# Side-chain swaps in a nanobody against a Mycoplasmatota cytotoxin

The target is a cytotoxin from Mycoplasmatota, or possibly one domain of it: MRYEILFSSRFKKSFTKLQDAEKKIFYEKLSLFIENHKHPSLRSKKIKGSKILFESSINMSIRIIWTYHDENLIIKLDIGHHDILKRL

The starting nanobody, numbered sequentially along its chain, is: QVQLVESGGGLVQAGGSLRLSCAASRRIPSFYATAWFRQAPGKEREFVAKIALLDDTTTYGDSVKGRFTISRDKGKNTVYLQMDSLKPEDTAVYYCAAGRASYDAENPEEYDYWGQGTQVTVSS

Predicted starting complex, target first:
């Protein structure tokens, strides 16, 4: 099943702060996410203590927070170093 | 399906300016980029400029850097190419393209949607 993917305003703001190399890796991992958001290399998992939030990784330090919105929509909520998990 | 339509091409003298527009039939996803390519007769299609829609990051081909500016109007699903200091060597059909943003913006094969092109002719 394919999901439409939207990006929150917070995600877009956080994305602009990434280095160019990190943005490049993001686009590569996004292609994998679109094909299979549960692809093992994304290391997707539910965030502890949350019923609806998930995290995925684009490299060893950068995380994406996302959620299912409905049956066919995913919203990417934030991106950044894993410190962003502490701000949930 | 996204349909892309270029406009604004024409005949201009060297040193002049033109502004190309690329209108999309519907909103292009934020993780896409819109790019301009050009092709002169007998040559391969050449990357001109790209704008990534997630953060408006722009990239330019070496031959146009400093003379051309890509921009967009978020409200109108339209991307522009401002072409200044035009040279006869800029004569080509200019194509608008859209595809997933990627590191290799210069590869035409990475673009999903293409316009039919608009002719730009720069005379001496």
């Amino acid at each position: 099943m394919r999901y439409e993917i939207l990006f929150s305003s917070r995600f877009k703001k956080s994305f602009t702060k990434l280095q160019d190399a990190e943005k490049k890796i993001f686009y590569e991992k996004l292609s994998l996410f679109i094909e299979n958001h549960k692809h093992p290399s994304l290391r997707s998992k539910k965030i502890k203590g949350s019923k609806i939030l998930f995290e995925s990784s684009i490299n060893m330090s950068i995380r994406i927070i996302w959620t299912y919105h409905d049956e066919n929509l995913i919203i990417k909520l934030d991106i950044g170093h894993h410190d962003i998990l502490k701000r949930l | 399906q996204v349909q892309l339509v270029e406009s604004g091409g024409g005949l201009v003298q060297a040193g002049g300016s033109l502004r190309l527009s690329c209108a999309a039939s519907r909103r292009i996803p934020s993780f896409y980029a819109t790019a301009w390519f050009r092709q002169a007769p007998g040559k391969e299609r050449e990357f001109v400029a790209k704008i990534a829609l997630l953060d408006d990051t722009t990239t330019y081909g070496d031959s146009v850097k400093g003379r051309f500016t890509i921009s967009r109007d978020k409200g109108k699903n339209t991307v522009y190419l401002q072409m200044d200091s035009l040279k006869p060597e800029d004569t080509a059909v200019y194509y608008c393209a859209a595809g997933r943003a990627s590191y290799d913006a210069e590869n035409p094969e990475e673009y999903d949607y293409w316009g039919q092109g608009t002719q730009v002719t720069v005379s001496s």

All structures and outcomes here are computed rather than measured, so every effect on binding is a prediction.

1. L54F/D55F is predicted to bind far worse than the start, which remains the working design. In the binder's CDR2 loop, L54 nestles among target F7, K12, F15 and F26, while D55 touches target F15 and forms a salt bridge with K23. The variant has no reliable pose. Two rings may crowd this site, and the charge pairing is removed.

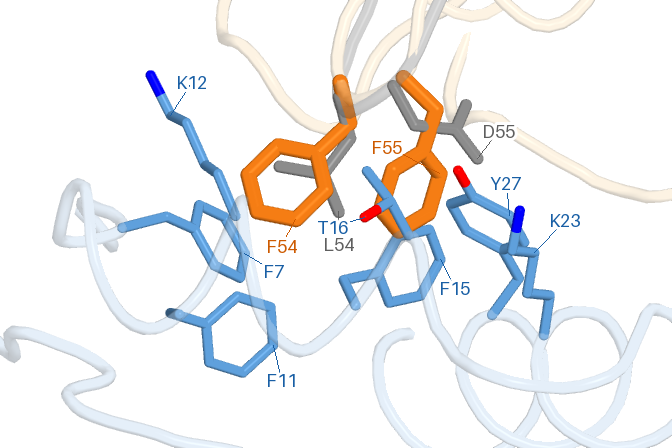
L54F/D55F overlaid on the earlier pose near target F7, F15 and K23, with old side chains gray, new ones orange and target residues blue. Throughout, dashed lines are the polar contacts of just the one model drawn; some don't hold up in repeat predictions, and the text doesn't count them.

2. With S30G/D55I, predicted affinity decreases sharply. Glycine removes the CDR1 side chain that rests against target F7, and isoleucine cannot replace the aspartate's salt bridge to target K23. No convincing complex emerges, and either swap could be responsible.

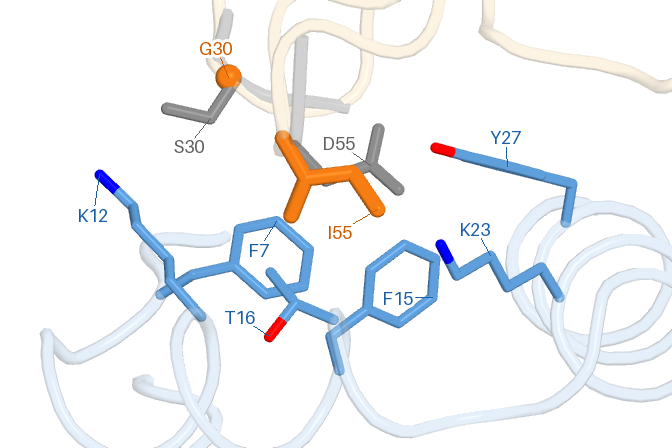
S30G/D55I superimposed on the earlier pose, beside target F7, F15 and K23.

3. S30E/E106R is predicted to bind better and becomes the working design. Binder E30 keeps the serine's contact with target F7 and adds a salt bridge to K12, a natural partner for a long acidic side chain. Position 106, in CDR3, has no lasting target contact before or after. The new bridge is the likelier explanation, although the swaps are not tested separately.

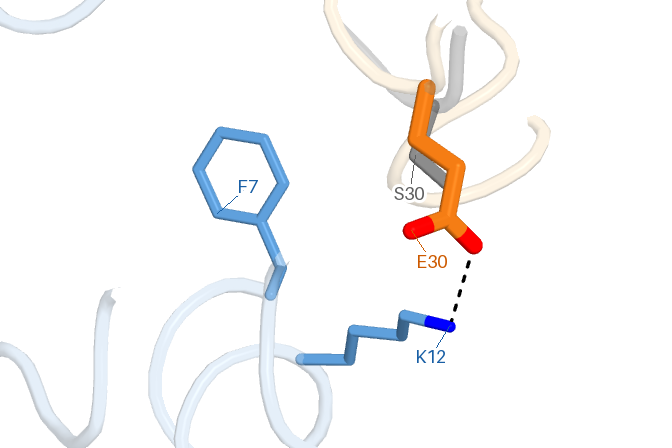
S30E beside target F7 and K12.

4. The CDR3 variant R100N/S102K is predicted to bind far more weakly. In the working design, R100 lies against target I34; the shorter asparagine instead hydrogen-bonds to target S31. Binder K102 reaches target Y27 and S31, where serine had no steady partner, but binder Y103 loses target K24. The new contacts apparently fail to repay those lost.

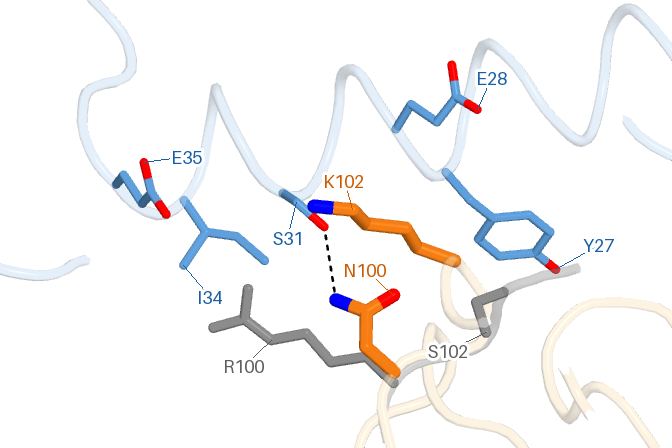
R100N/S102K with target Y27, S31 and I34.

5. Predicted affinity falls steeply with E30V/D55E. Valine cannot keep the salt bridge to target K12, while glutamate preserves the charge facing target K23 but adds a methylene group. Both lost charge and extra length may matter, though the variant's placement is too uncertain to tell.

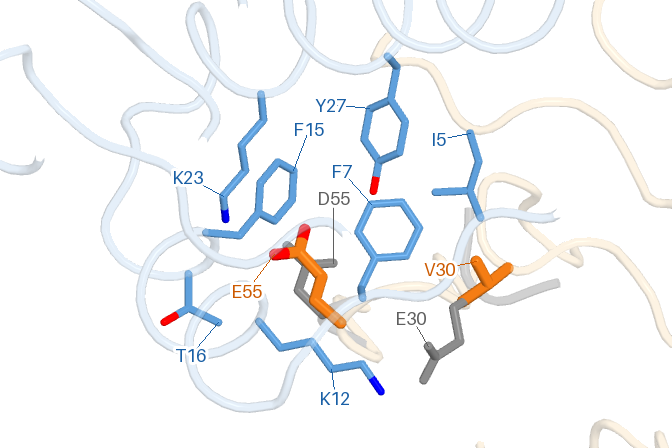
E30V/D55E with target F7, K12, F15 and K23.

6. R100T/Y103H is predicted to bind much worse. Threonine gives up the arginine's contact with target I34 and finds no steady replacement. Histidine still lies against target K24 but lacks the tyrosine's hydrogen bond to the backbone of target D20. Both new side chains may simply be too short.

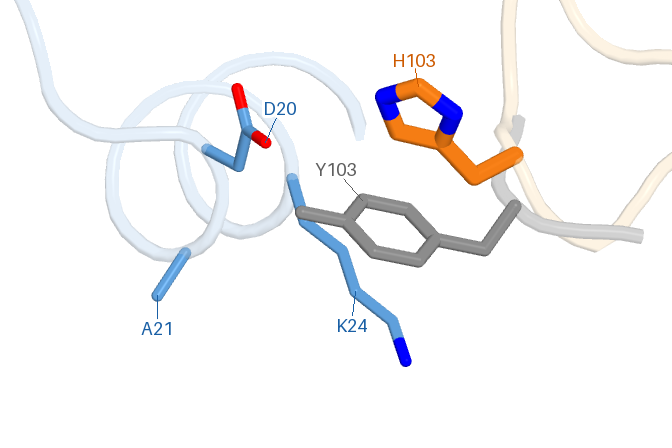
Y103H near target D20, A21 and K24.

7. R100Q/Y103R brings a large decrease in predicted affinity. Binder Q100 leaves target I34 and only grazes S31, while binder R103 holds neither of the tyrosine's partners, target D20 and K24. A positive side chain is plausibly a poor substitute for an aromatic ring beside a lysine.

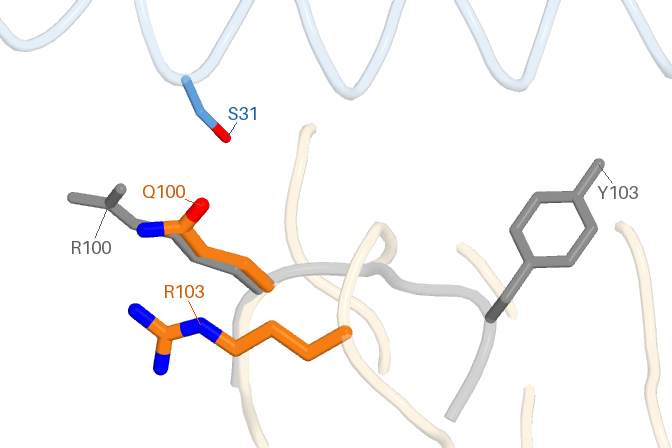
R100Q/Y103R near target S31, with the old binder superimposed on the new pose.

8. The variant E30D/L54G is predicted to bind far more weakly. Aspartate shortens the acid that reaches target K12, and glycine removes the leucine side chain from target F7, F15 and F26. Leaving this aromatic patch uncovered and loosening the loop could both be costly, but there is no dependable pose to check.

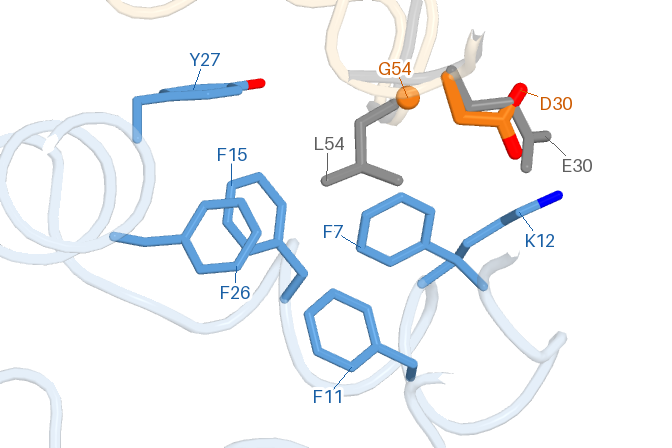
E30D/L54G placed on the earlier pose, with target F7, K12, F15 and F26.

9. For D55W/A101Y, predicted binding is much worse. Both swaps put large rings where small residues meet the target: binder D55 at target F15 and K23, and CDR3 residue A101 at target Y27. The variant cannot be placed with confidence, perhaps because of crowding, the missing salt bridge or both.

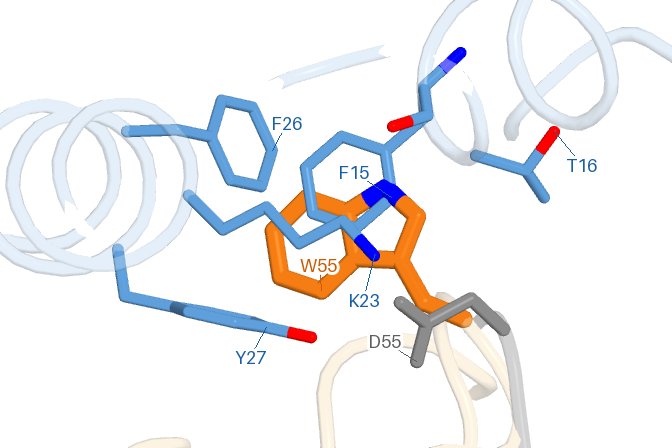
D55W overlaid on the earlier pose, near target F15, K23 and Y27.

10. L54P/R100I greatly decreases predicted affinity. Proline constrains the CDR2 backbone and has less reach than leucine toward the target's phenylalanines. Isoleucine could in principle suit target I34, but it lacks the arginine's length and charge. With no trustworthy pose, these explanations remain tentative.

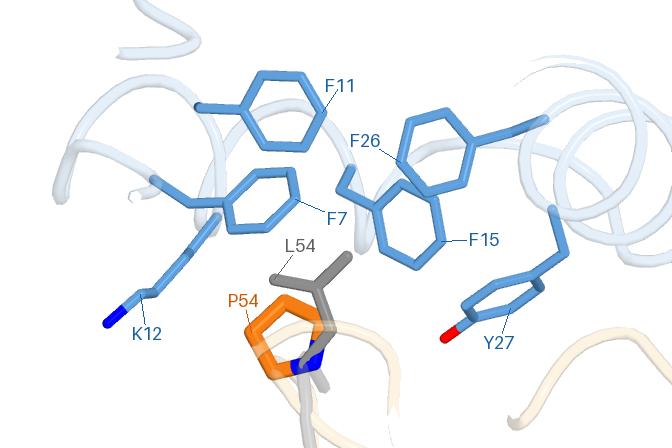
L54P set on the earlier pose among target F7, F15 and F26.

11. L54I/D55Y is predicted to bind far worse. Isoleucine is as hydrophobic as leucine but branches nearer the backbone, which may alter its fit against target F7, F15 and F26. Tyrosine, however, removes the charge paired with target K23, so this variant, which has no settled pose, says little about isoleucine alone.

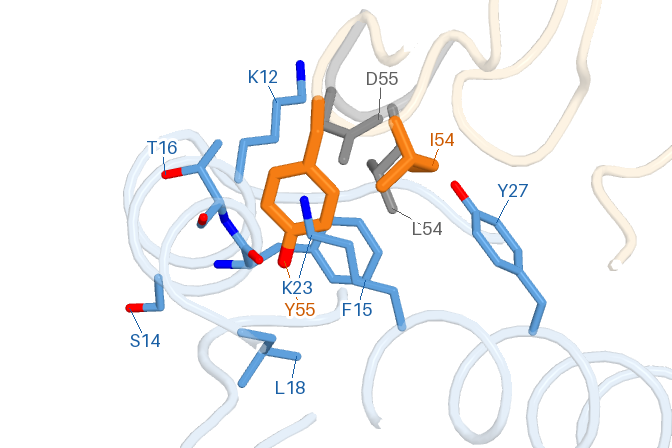
L54I/D55Y superimposed on the earlier pose, with target K12, F15 and K23.

12. With R27F/R100T, predicted affinity drops a long way. Binder R27, in CDR1, only brushes target E4 and L6, whereas binder R100 rests on target I34. The new contacts cannot be assigned reliably. Variant 6 shares R100T, which casts suspicion on that swap without isolating it.

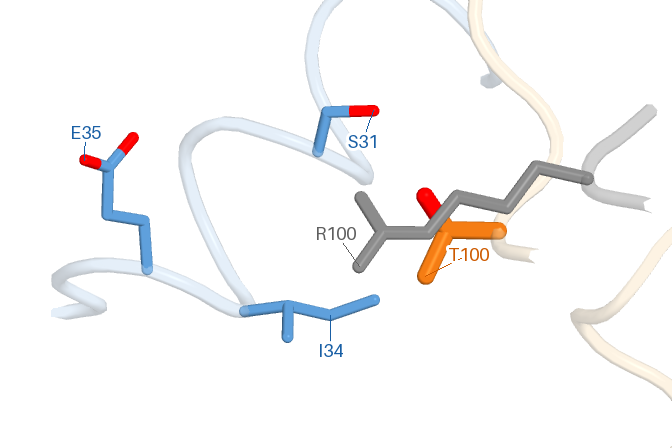
R100T beside target S31, I34 and E35.

13. L54V/R100Y is predicted to bind much more weakly, so variant 3 remains the working design. Valine offers the target's phenylalanines less surface than leucine does, and tyrosine replaces a flexible, charged chain beside target I34 with a rigid ring. Either could explain why no clear binding arrangement appears.

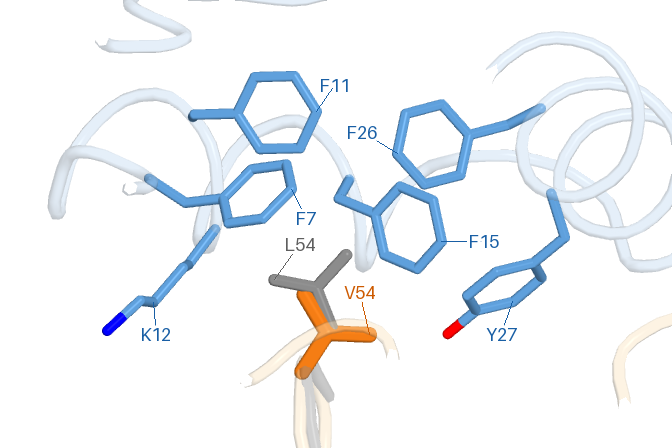
L54V overlaid on the earlier pose, with target F7, F15 and F26.

14. F31Y/G99V is predicted to bind more tightly, and both swaps are carried forward. In CDR1, Y31 keeps the phenylalanine's contacts with target F7, L30 and I34. Position 99, in CDR3, makes no persistent target contact as either residue. The differences lie nearby: binder R100 gains a salt bridge to target E35, and binder Y103 takes over from A101 in touching target Y27. Valine may stiffen or reshape CDR3, but a contribution from the tyrosine cannot be excluded.

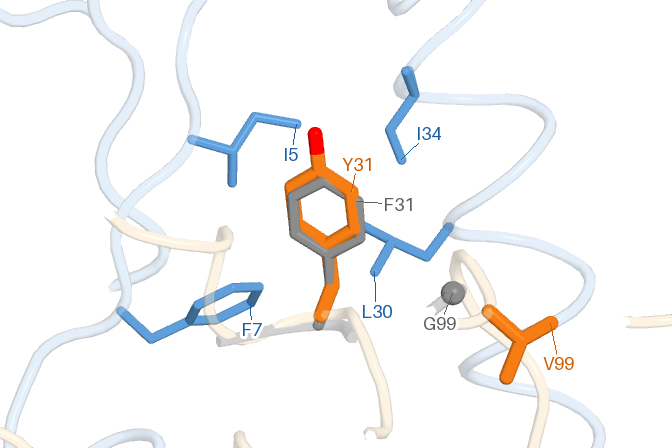
F31Y/G99V with target I5, F7, L30 and I34.

15. Relative to this new working design, E30S/S102G decreases predicted affinity. Serine at position 30 only skims target F7 and K12, and the salt bridge disappears. Position 102 stays in marginal contact with target Y27, while binder Y103 no longer rests against target D20. The result agrees with variant 3 in suggesting that E30 helps, though glycine may also loosen CDR3.

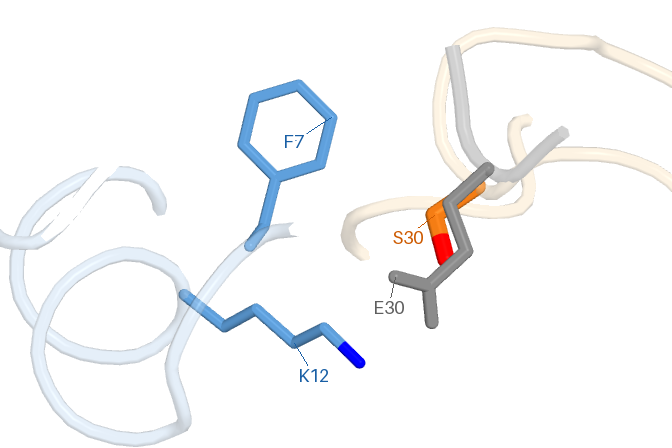
E30S beside target F7 and K12.

16. Y31F/D55E is predicted to bind far worse. Binder F31 retains target F7, L30 and I34. Binder E55 keeps both the contact with target F15 and the bridge to K23, and also lies against that lysine. Binder Y103 loses its packing against target D20, but the contacts do not readily explain so large a decline. Either the missing hydroxyl or the longer acid may shift the fit.

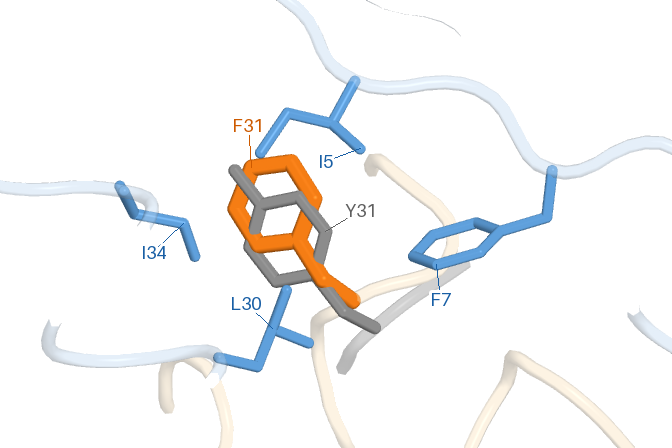
Y31F with target I5, F7, L30 and I34.

The best design overall is variant 14, which carries S30E/F31Y/G99V/E106R. It is predicted to bind far better than the start, and its modeled interface is moderately confident.

Its sequence is: QVQLVESGGGLVQAGGSLRLSCAASRRIPEYYATAWFRQAPGKEREFVAKIALLDDTTTYGDSVKGRFTISRDKGKNTVYLQMDSLKPEDTAVYYCAAVRASYDARNPEEYDYWGQGTQVTVSS

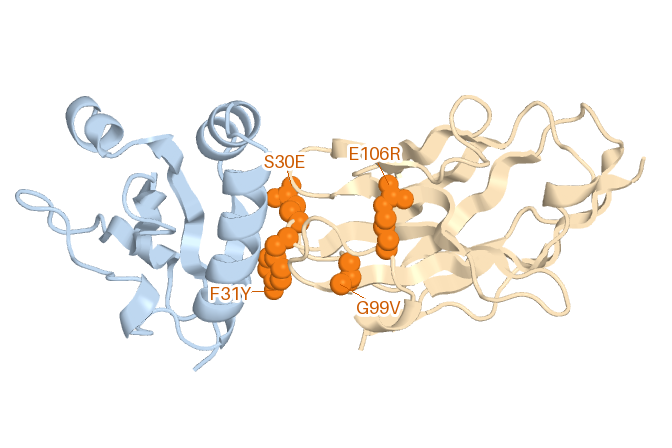
The whole final complex, with the target pale blue, the binder pale orange and the side chains that differ from the start as orange spheres.

The predictions favor a binder that covers this target's hydrophobic residues and pairs with the charges around them. Leucine at binder position 54 meets target F7, F15 and F26, and an aromatic ring at 31, tyrosine in the best design, covers target F7, L30 and I34. The binder's acids E30, D55 and D104 pair with target K12, K23 and K24, respectively, while binder R27 pairs with target E4.

In CDR3, the predictions favor a long, positive arginine at 100, which reaches target I34 and E35 despite the like charge of target R2 nearby. They also favor tyrosine at 103, which hydrogen-bonds to target D20 and lies against K23, K24 and Y27. Binder V99 may support both indirectly.

Every variant that replaces binder L54, D55, R100 or Y103 is predicted to bind far worse, even when the swap is conservative. Because all swaps come in pairs, no single residue is proven essential. Still, the predictions argue against shrinking or reshaping L54, neutralizing or lengthening D55, removing the acid at 30, or replacing R100 and Y103.